A helical minibinder for an Oceanospirillum methyltransferase-type domain

This site asks a binder to cover small aliphatic side chains and prolines, spread over a helix and nearby loops, while satisfying the hydroxyls, amides and backbone groups that lie among them. The target is an Oceanospirillum protein containing a methylated-DNA-[protein]-cysteine S-methyltransferase DNA binding domain.

Target sequence: MNDSPIPKQVLITSMVAQIPEGRFSTYGRIAALLPETHARQVARVLAQLPAGSTLPWHRVVNSQFKASTFGHCAEQQARLRAEGLLFDQKGRLPKDKVWPESLSTTDTQPEKFCKKISNSET

The 71-residue starting binder, which engages it with two helices and their connecting loop: SMKDRIFRLYIEAIAEIEAWYQSALRYVAASGYSERLKRRLRRMLKKGLVKAKQYALNRYRREMEEADAAS

Nothing here is measured; all structures and effects on binding are computed predictions. Each mutant is made from the incumbent, the best design up to that point, and mutations always refer to the binder.

1. Tyr27→Glu, Lys47→Arg and Ala52→Arg together are predicted to be advantageous. On the first helix, Glu27 keeps the tyrosine's contact with target Pro7 and exchanges target Leu11 for Ile6. On the second, Arg47 adds a hydrogen bond to target Gln18, which lysine only rested against, and Arg52 reaches target Thr13, where alanine had no steady partner. Binder Trp20 also picks up Thr13. Arginine's reach and hydrogen-bond donors plausibly help, though no single mutation can take the credit. This mutant becomes the incumbent.

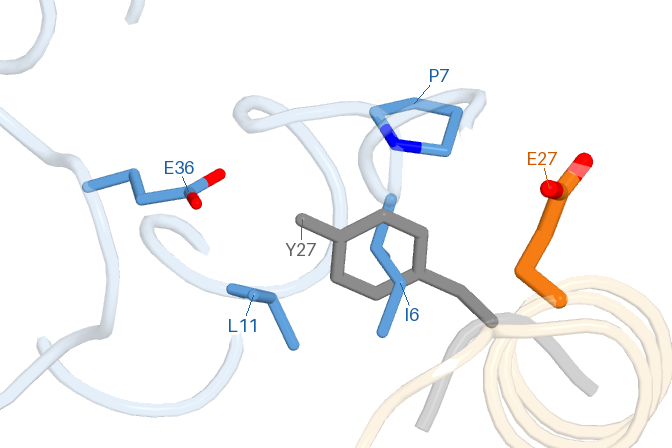
Tyr27→Glu beside target Ile6, Pro7 and Leu11, with the old side chain gray, the new one orange and target residues blue. In every panel, a dashed line is a polar contact in that particular model; the text follows the consensus of the predictions, so the two can differ.

2. Glu27→Trp, Lys51→Phe and Ala56→Tyr are predicted to be severely damaging. In the incumbent, Glu27 lies against target Ile6 and Pro7, Lys51 against target Ala17 and Gln18, and Ala56 just grazes target Thr54. Three new aromatic rings may crowd the interface, but the mutant has no reliable placement in which to check this.

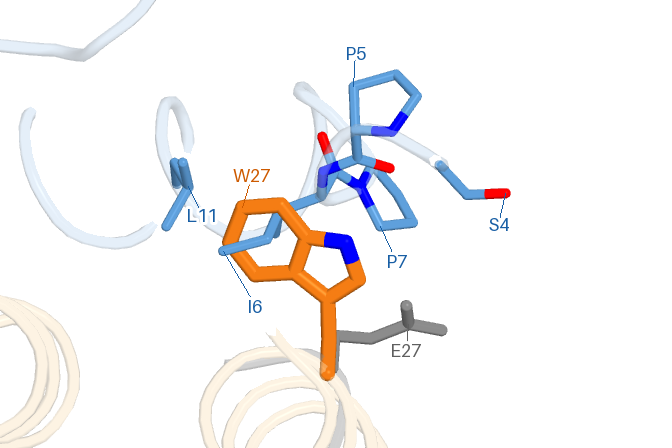
Glu27→Trp, overlaid on the incumbent's pose, near target Pro5, Ile6, Pro7 and Leu11.

3. The combination of Glu27→Val, Ala30→Gly and Lys51→His is also predicted to be very damaging. It shortens the side chains that meet target Ile6, Pro7, Ala17 and Gln18, and removes a methyl that brushes target Asn2. No dependable complex emerges. Valine and glycine are poorer helix formers than the residues they replace, so the first helix itself may suffer.

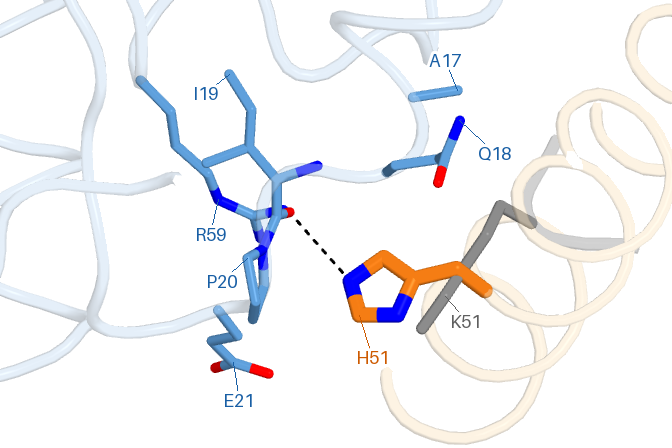
Lys51→His with target Ala17, Gln18 and Ile19.

4. For Met44→Ser with Arg47→Tyr, the predicted effect is strongly damaging. Met44 normally lies across target Leu11, Ser14 and Met15, with its backbone hydrogen-bonded to target Ser14 and Gln18, while Arg47 also bonds to Gln18. Serine offers little nonpolar surface and tyrosine cannot copy a guanidinium, so either could explain why the binder no longer docks convincingly.

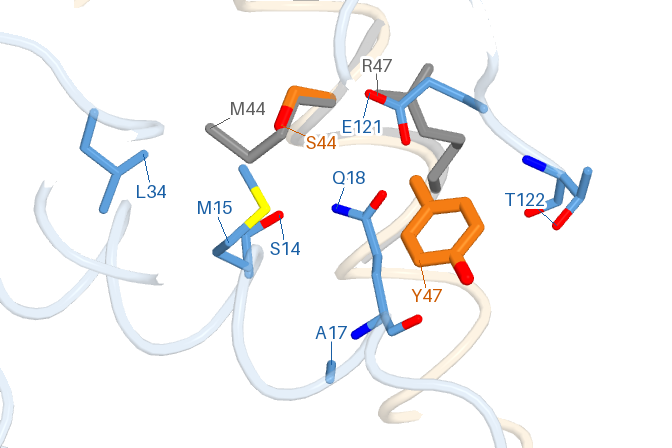
Met44→Ser and Arg47→Tyr, overlaid on the incumbent's pose, near target Ser14, Met15 and Gln18.

5. Pairing Ser31→Gln with Arg59→Met is predicted to be highly damaging. Loop residue Ser31 sits against target Ile6, and at the other end of the interface binder Arg59 bonds to the backbone of target Gly52 and leans on Thr54. Methionine cannot donate that hydrogen bond, and glutamine may be too large for the loop position, but the mutant's placement is too uncertain to tell.

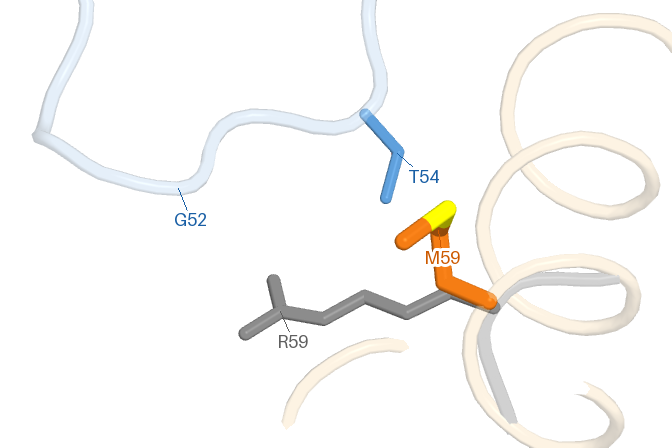
Arg59→Met, overlaid on the incumbent's pose, beside target Gly52 and Thr54.

6. Ser31→Phe and Met44→His are predicted to be severely damaging. One puts a bulky ring where serine meets target Ile6; the other puts a rigid, polar imidazole where a flexible thioether covers target Leu11 and Met15. Either could fit poorly, and no trustworthy binding mode is found.

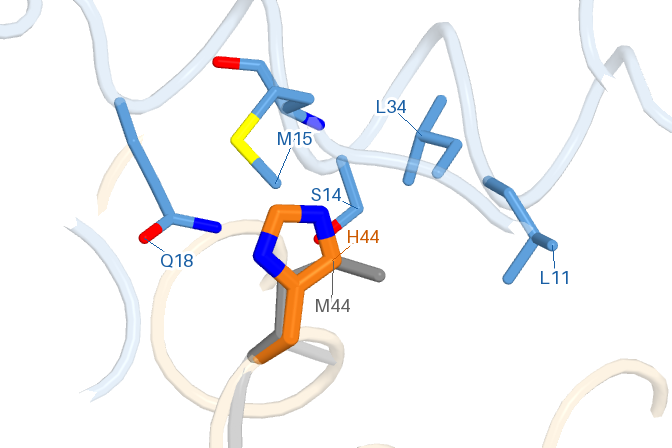
Met44→His, overlaid on the incumbent's pose, among target Leu11, Ser14, Met15 and Gln18.

7. Met44→Ser, Arg47→Thr and Arg59→Asn are jointly predicted to be very damaging. Three long side chains on the second helix become short and polar, probably too short to reach target Leu11 and Met15, Gln18, and Gly52, respectively. The binder's position on the target is left unresolved.

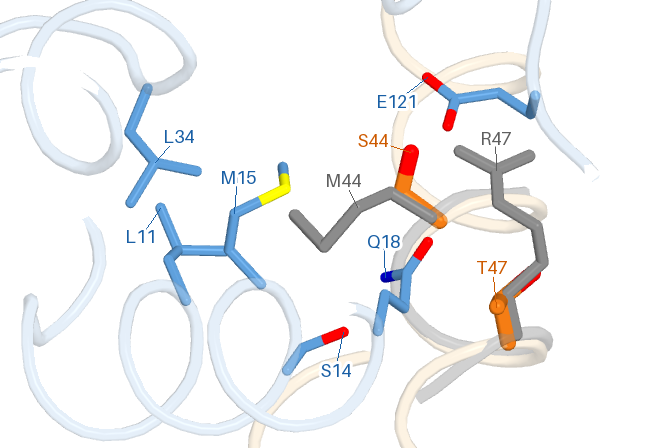
Met44→Ser and Arg47→Thr, overlaid on the incumbent's pose, near target Leu11, Met15 and Gln18.

8. With Ala30→Met and Arg40→Ser, the prediction is again strongly damaging. Ala30 only skims target Asn2, and Arg40 has no steady partner, yet the mutant cannot be placed with confidence. The contacts do not explain this.

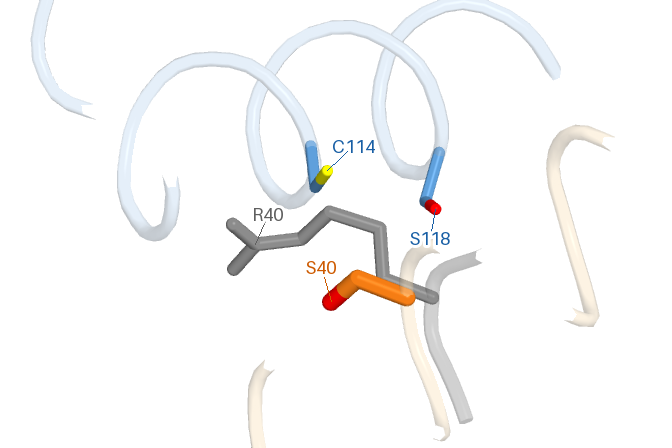
Arg40→Ser with target Cys114 and Ser118.

9. Leu45→Ala alone is predicted to be severely damaging. This second-helix leucine makes only glancing contact with target Val10, Leu11 and Ser14, but without it there is no well-defined complex. Its bulk may fill space between the binder's helices and the target helix, supporting neighbours that make closer contact.

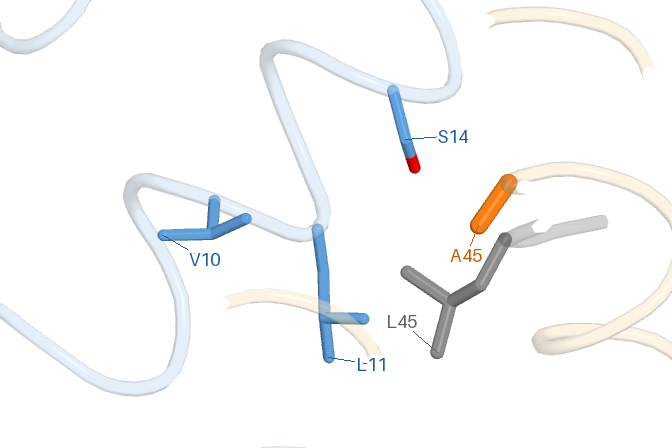
Leu45→Ala facing target Val10, Leu11 and Ser14.

10. Arg40→Met by itself is predicted to be highly damaging. No steady target contact is at stake, so the interface offers no explanation for the loss of reliable docking. It does show that a change at position 40 could have sufficed in mutant 8.

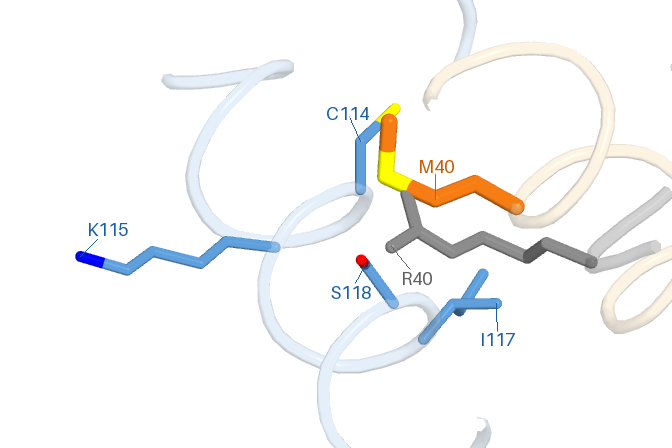
Arg40→Met near target Cys114, Lys115, Ile117 and Ser118.

11. Arg52→Thr is predicted to be tolerated, with no appreciable change. Arginine's contact with target Thr13 gives way to a light touch on Ala17. Binder Trp20 also loses target Thr13 and Ser14, and binder Met44 loses its backbone bond to Ser14, suggesting that these contacts are dispensable. The incumbent keeps Arg52.

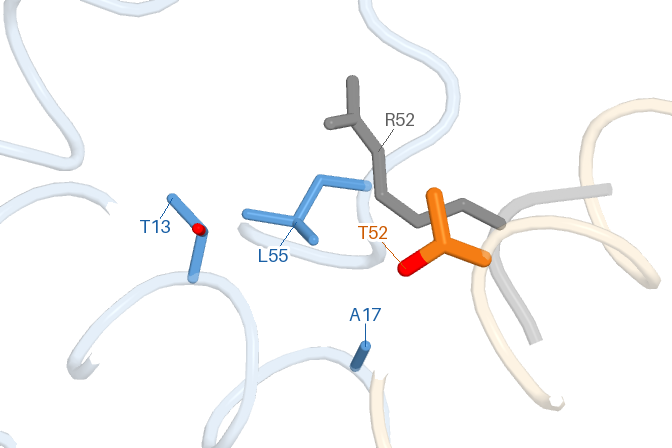
Arg52→Thr beside target Thr13, Ala17 and Leu55.

12. Trp20→His, Ala30→Ser and Tyr33→Phe are predicted to be very damaging as a set. Trp20 covers target Val10, Thr13 and Ser14, Ala30 lies at the fringe by target Asn2, and loop residue Tyr33 spans target Ile6 and Pro35. The mutant has a smaller ring at 20, a weaker helix former at 30 and no hydroxyl at 33. Lacking a credible pose, it cannot show which matters.

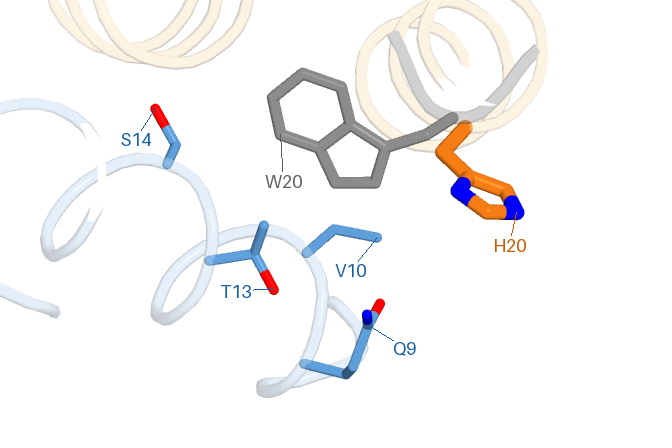
Trp20→His, overlaid on the incumbent's pose, near target Val10, Thr13 and Ser14.

13. Combining Tyr33→Lys with Arg47→Lys is predicted to be strongly damaging. The ring against target Ile6 and Pro35 becomes a flexible charged chain, the guanidinium bonded to target Gln18 goes, and docking becomes uncertain. Since the starting design docks with Lys47, the lost ring is the likelier cause, though it is not isolated.

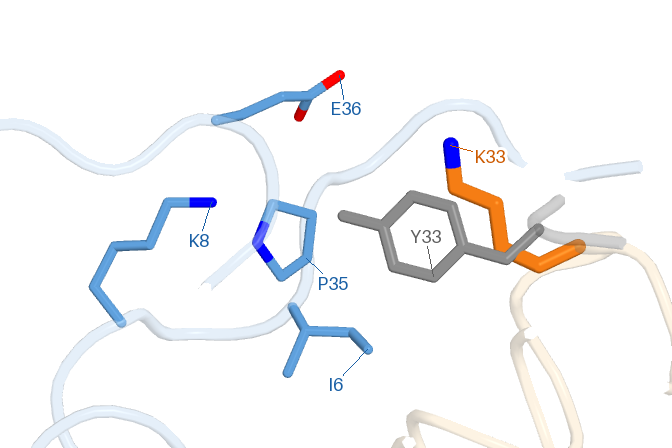
Tyr33→Lys, overlaid on the incumbent's pose, beside target Ile6, Pro35 and Glu36.

14. On its own, Met44→Ala is predicted to be severely damaging. Where methionine covers target Leu11, Ser14 and Met15, alanine merely grazes target Leu11 and Pro35, and the binder adopts a different pose. This suggests that the long nonpolar side chain sets the register of the interface, consistent with the serine and histidine mutants.

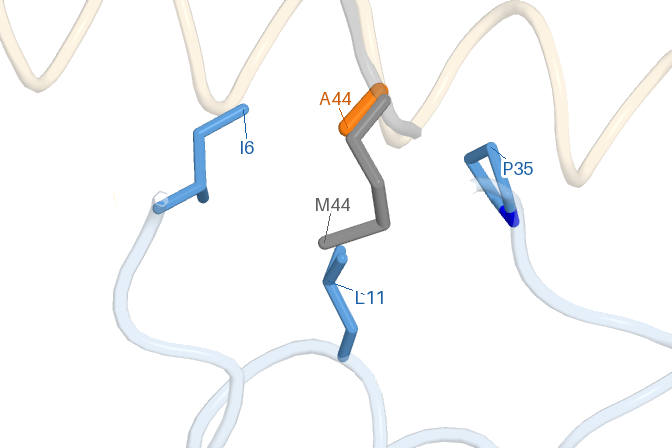
Met44→Ala, with the incumbent overlaid on the mutant's pose, near target Ile6, Leu11 and Pro35.

15. Trp20→Glu is predicted to be advantageous. Glutamate keeps the contact with target Val10 and gives up Thr13 and Ser14. Binder Arg59 now also rests against target Gly52, while binder Arg52 leaves Thr13 and Met44 loses its backbone bond to Ser14, echoing mutant 11. Perhaps glutamate's methylenes suffice for Val10 while its carboxylate suits a partly exposed position, though the contacts alone hardly account for the gain. This is the new incumbent.

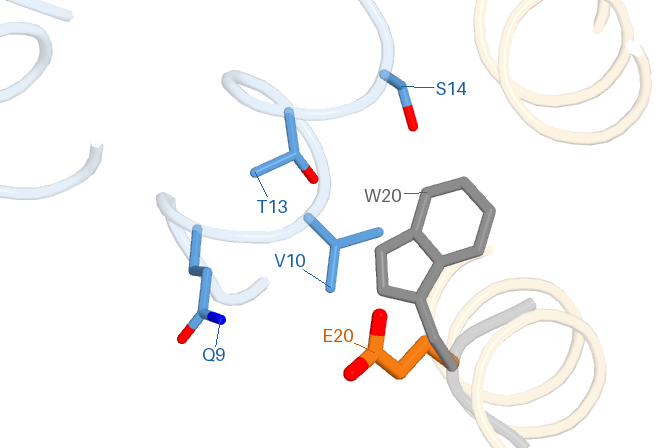
Trp20→Glu with target Gln9, Val10, Thr13 and Ser14.

16. Arg40→Leu is predicted to be tolerated and essentially neutral. Arginine here only brushes target Thr108, whereas leucine settles against target Glu111 and Cys114. That C-terminal stretch may be too mobile to repay extra packing. Why leucine passes where methionine did not is unclear, and the backgrounds differ at position 20. Arg40 stays.

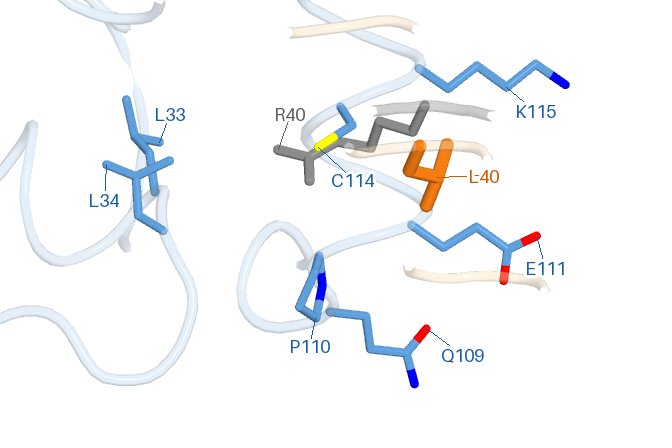
Arg40→Leu near target Pro110, Glu111 and Cys114.

17. Ala30→Leu with Tyr33→Ile is predicted to be highly damaging. Position 30 has no steady target contact before or after. Ile33 keeps target Ile6 but loses Pro35, while binder Glu20 and Glu27 come away from target Val10 and Ile6, respectively. A branched aliphatic chain probably cannot bridge the two target loops as tyrosine does, although Leu30 may contribute indirectly.

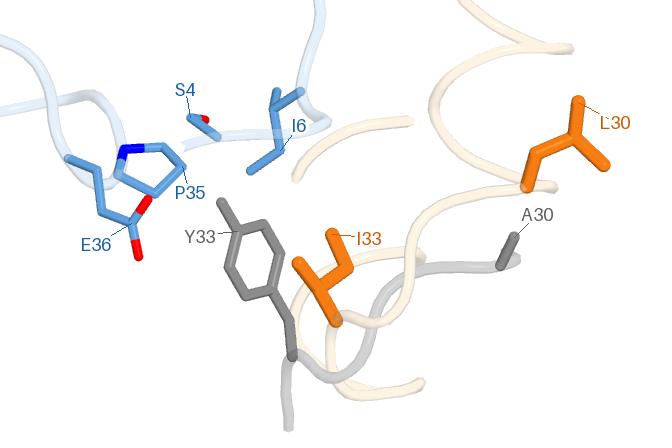
Tyr33→Ile and Ala30→Leu beside target Ser4, Ile6, Pro35 and Glu36.

18. Arg43→Tyr is predicted to be tolerated, leaving the design about level. Neither side chain steadily engages the target from this second-helix position. Binder Glu27 loses target Ile6 and binder Arg59 its packing against target Gly52, at no evident cost. The mutation is not carried forward.

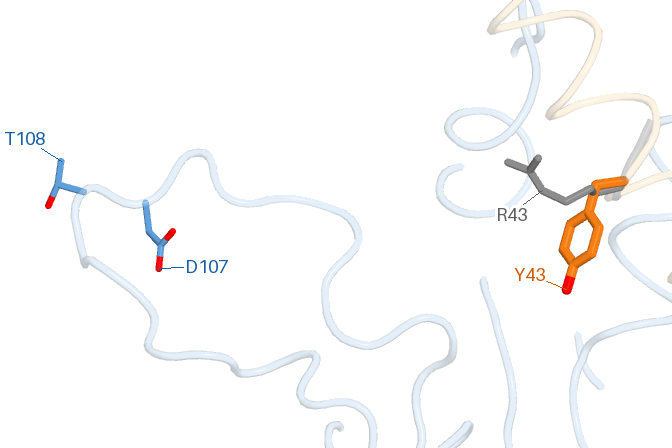
Arg43→Tyr with target Asp107 and Thr108.

19. Leu9→Arg and Glu27→Asp together are predicted to be advantageous. Position 9 has no steady target contact in either form, Asp27 meets target Ile6 as glutamate did, and binder Arg59 loses its packing against target Gly52. These contacts do not explain the gain. Arginine may suit a solvent-facing site, or the shorter acid may sit better beside Ile6. Both mutations enter the incumbent.

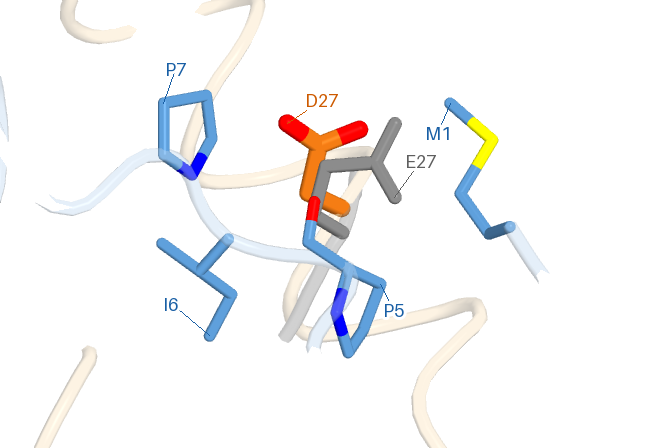
Glu27→Asp near target Pro5, Ile6 and Pro7.

Mutant 19 is the best design overall and is predicted to be far better than the start, with a confidently modelled interface. It carries Leu9→Arg, Trp20→Glu, Tyr27→Asp, Lys47→Arg and Ala52→Arg.

Final sequence: SMKDRIFRRYIEAIAEIEAEYQSALRDVAASGYSERLKRRLRRMLKRGLVKRKQYALNRYRREMEEADAAS

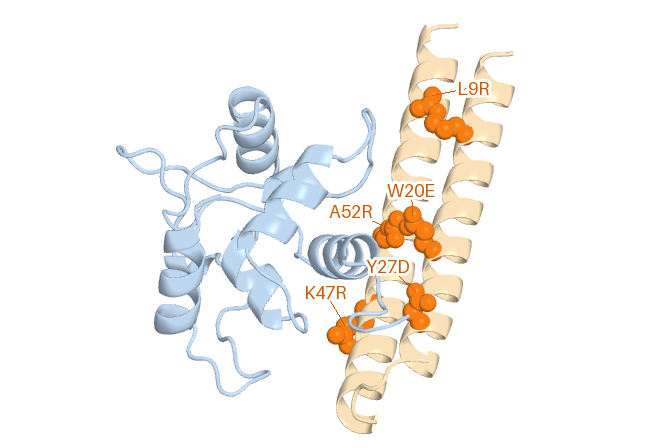
The whole final complex, with the target pale blue, the binder pale orange and the side chains that differ from the start as orange spheres.

The predictions favor a nonpolar centre on the binder's second helix: a long, flexible Met44 over target Leu11, Ser14 and Met15, with a bulky Leu45 beside it. These have the clearest support, since cutting either back to alanine is very damaging by itself. Evidence from combined mutations also favors Tyr33, which bridges target Ile6 and Pro35 and, in the final model, hydrogen-bonds to target Glu36. It likewise favors long basic side chains: Arg47 donating to target Gln18, Lys51 lying along target Ala17 and Gln18, and Arg59 reaching the backbone of target Gly52. Binder Tyr55 bonds to the backbone of target Ala17 and covers Thr54 and Pro56, but is never varied.

Along the first helix, the predictions favor smaller acidic residues over large aromatics, with Glu20 by target Val10 and, less certainly, Asp27 by target Ile6. Binder positions 43 and 52 allow some latitude, and extra contact with target Thr13 or the C-terminal stretch brings little predicted benefit. The changes to avoid are short or polar residues at 44, loss of bulk at 45, replacement of Tyr33, and shortening of the side chains that reach the target's polar groups. Binder position 40 also calls for caution, because a residue with almost no visible contact can still decide the prediction.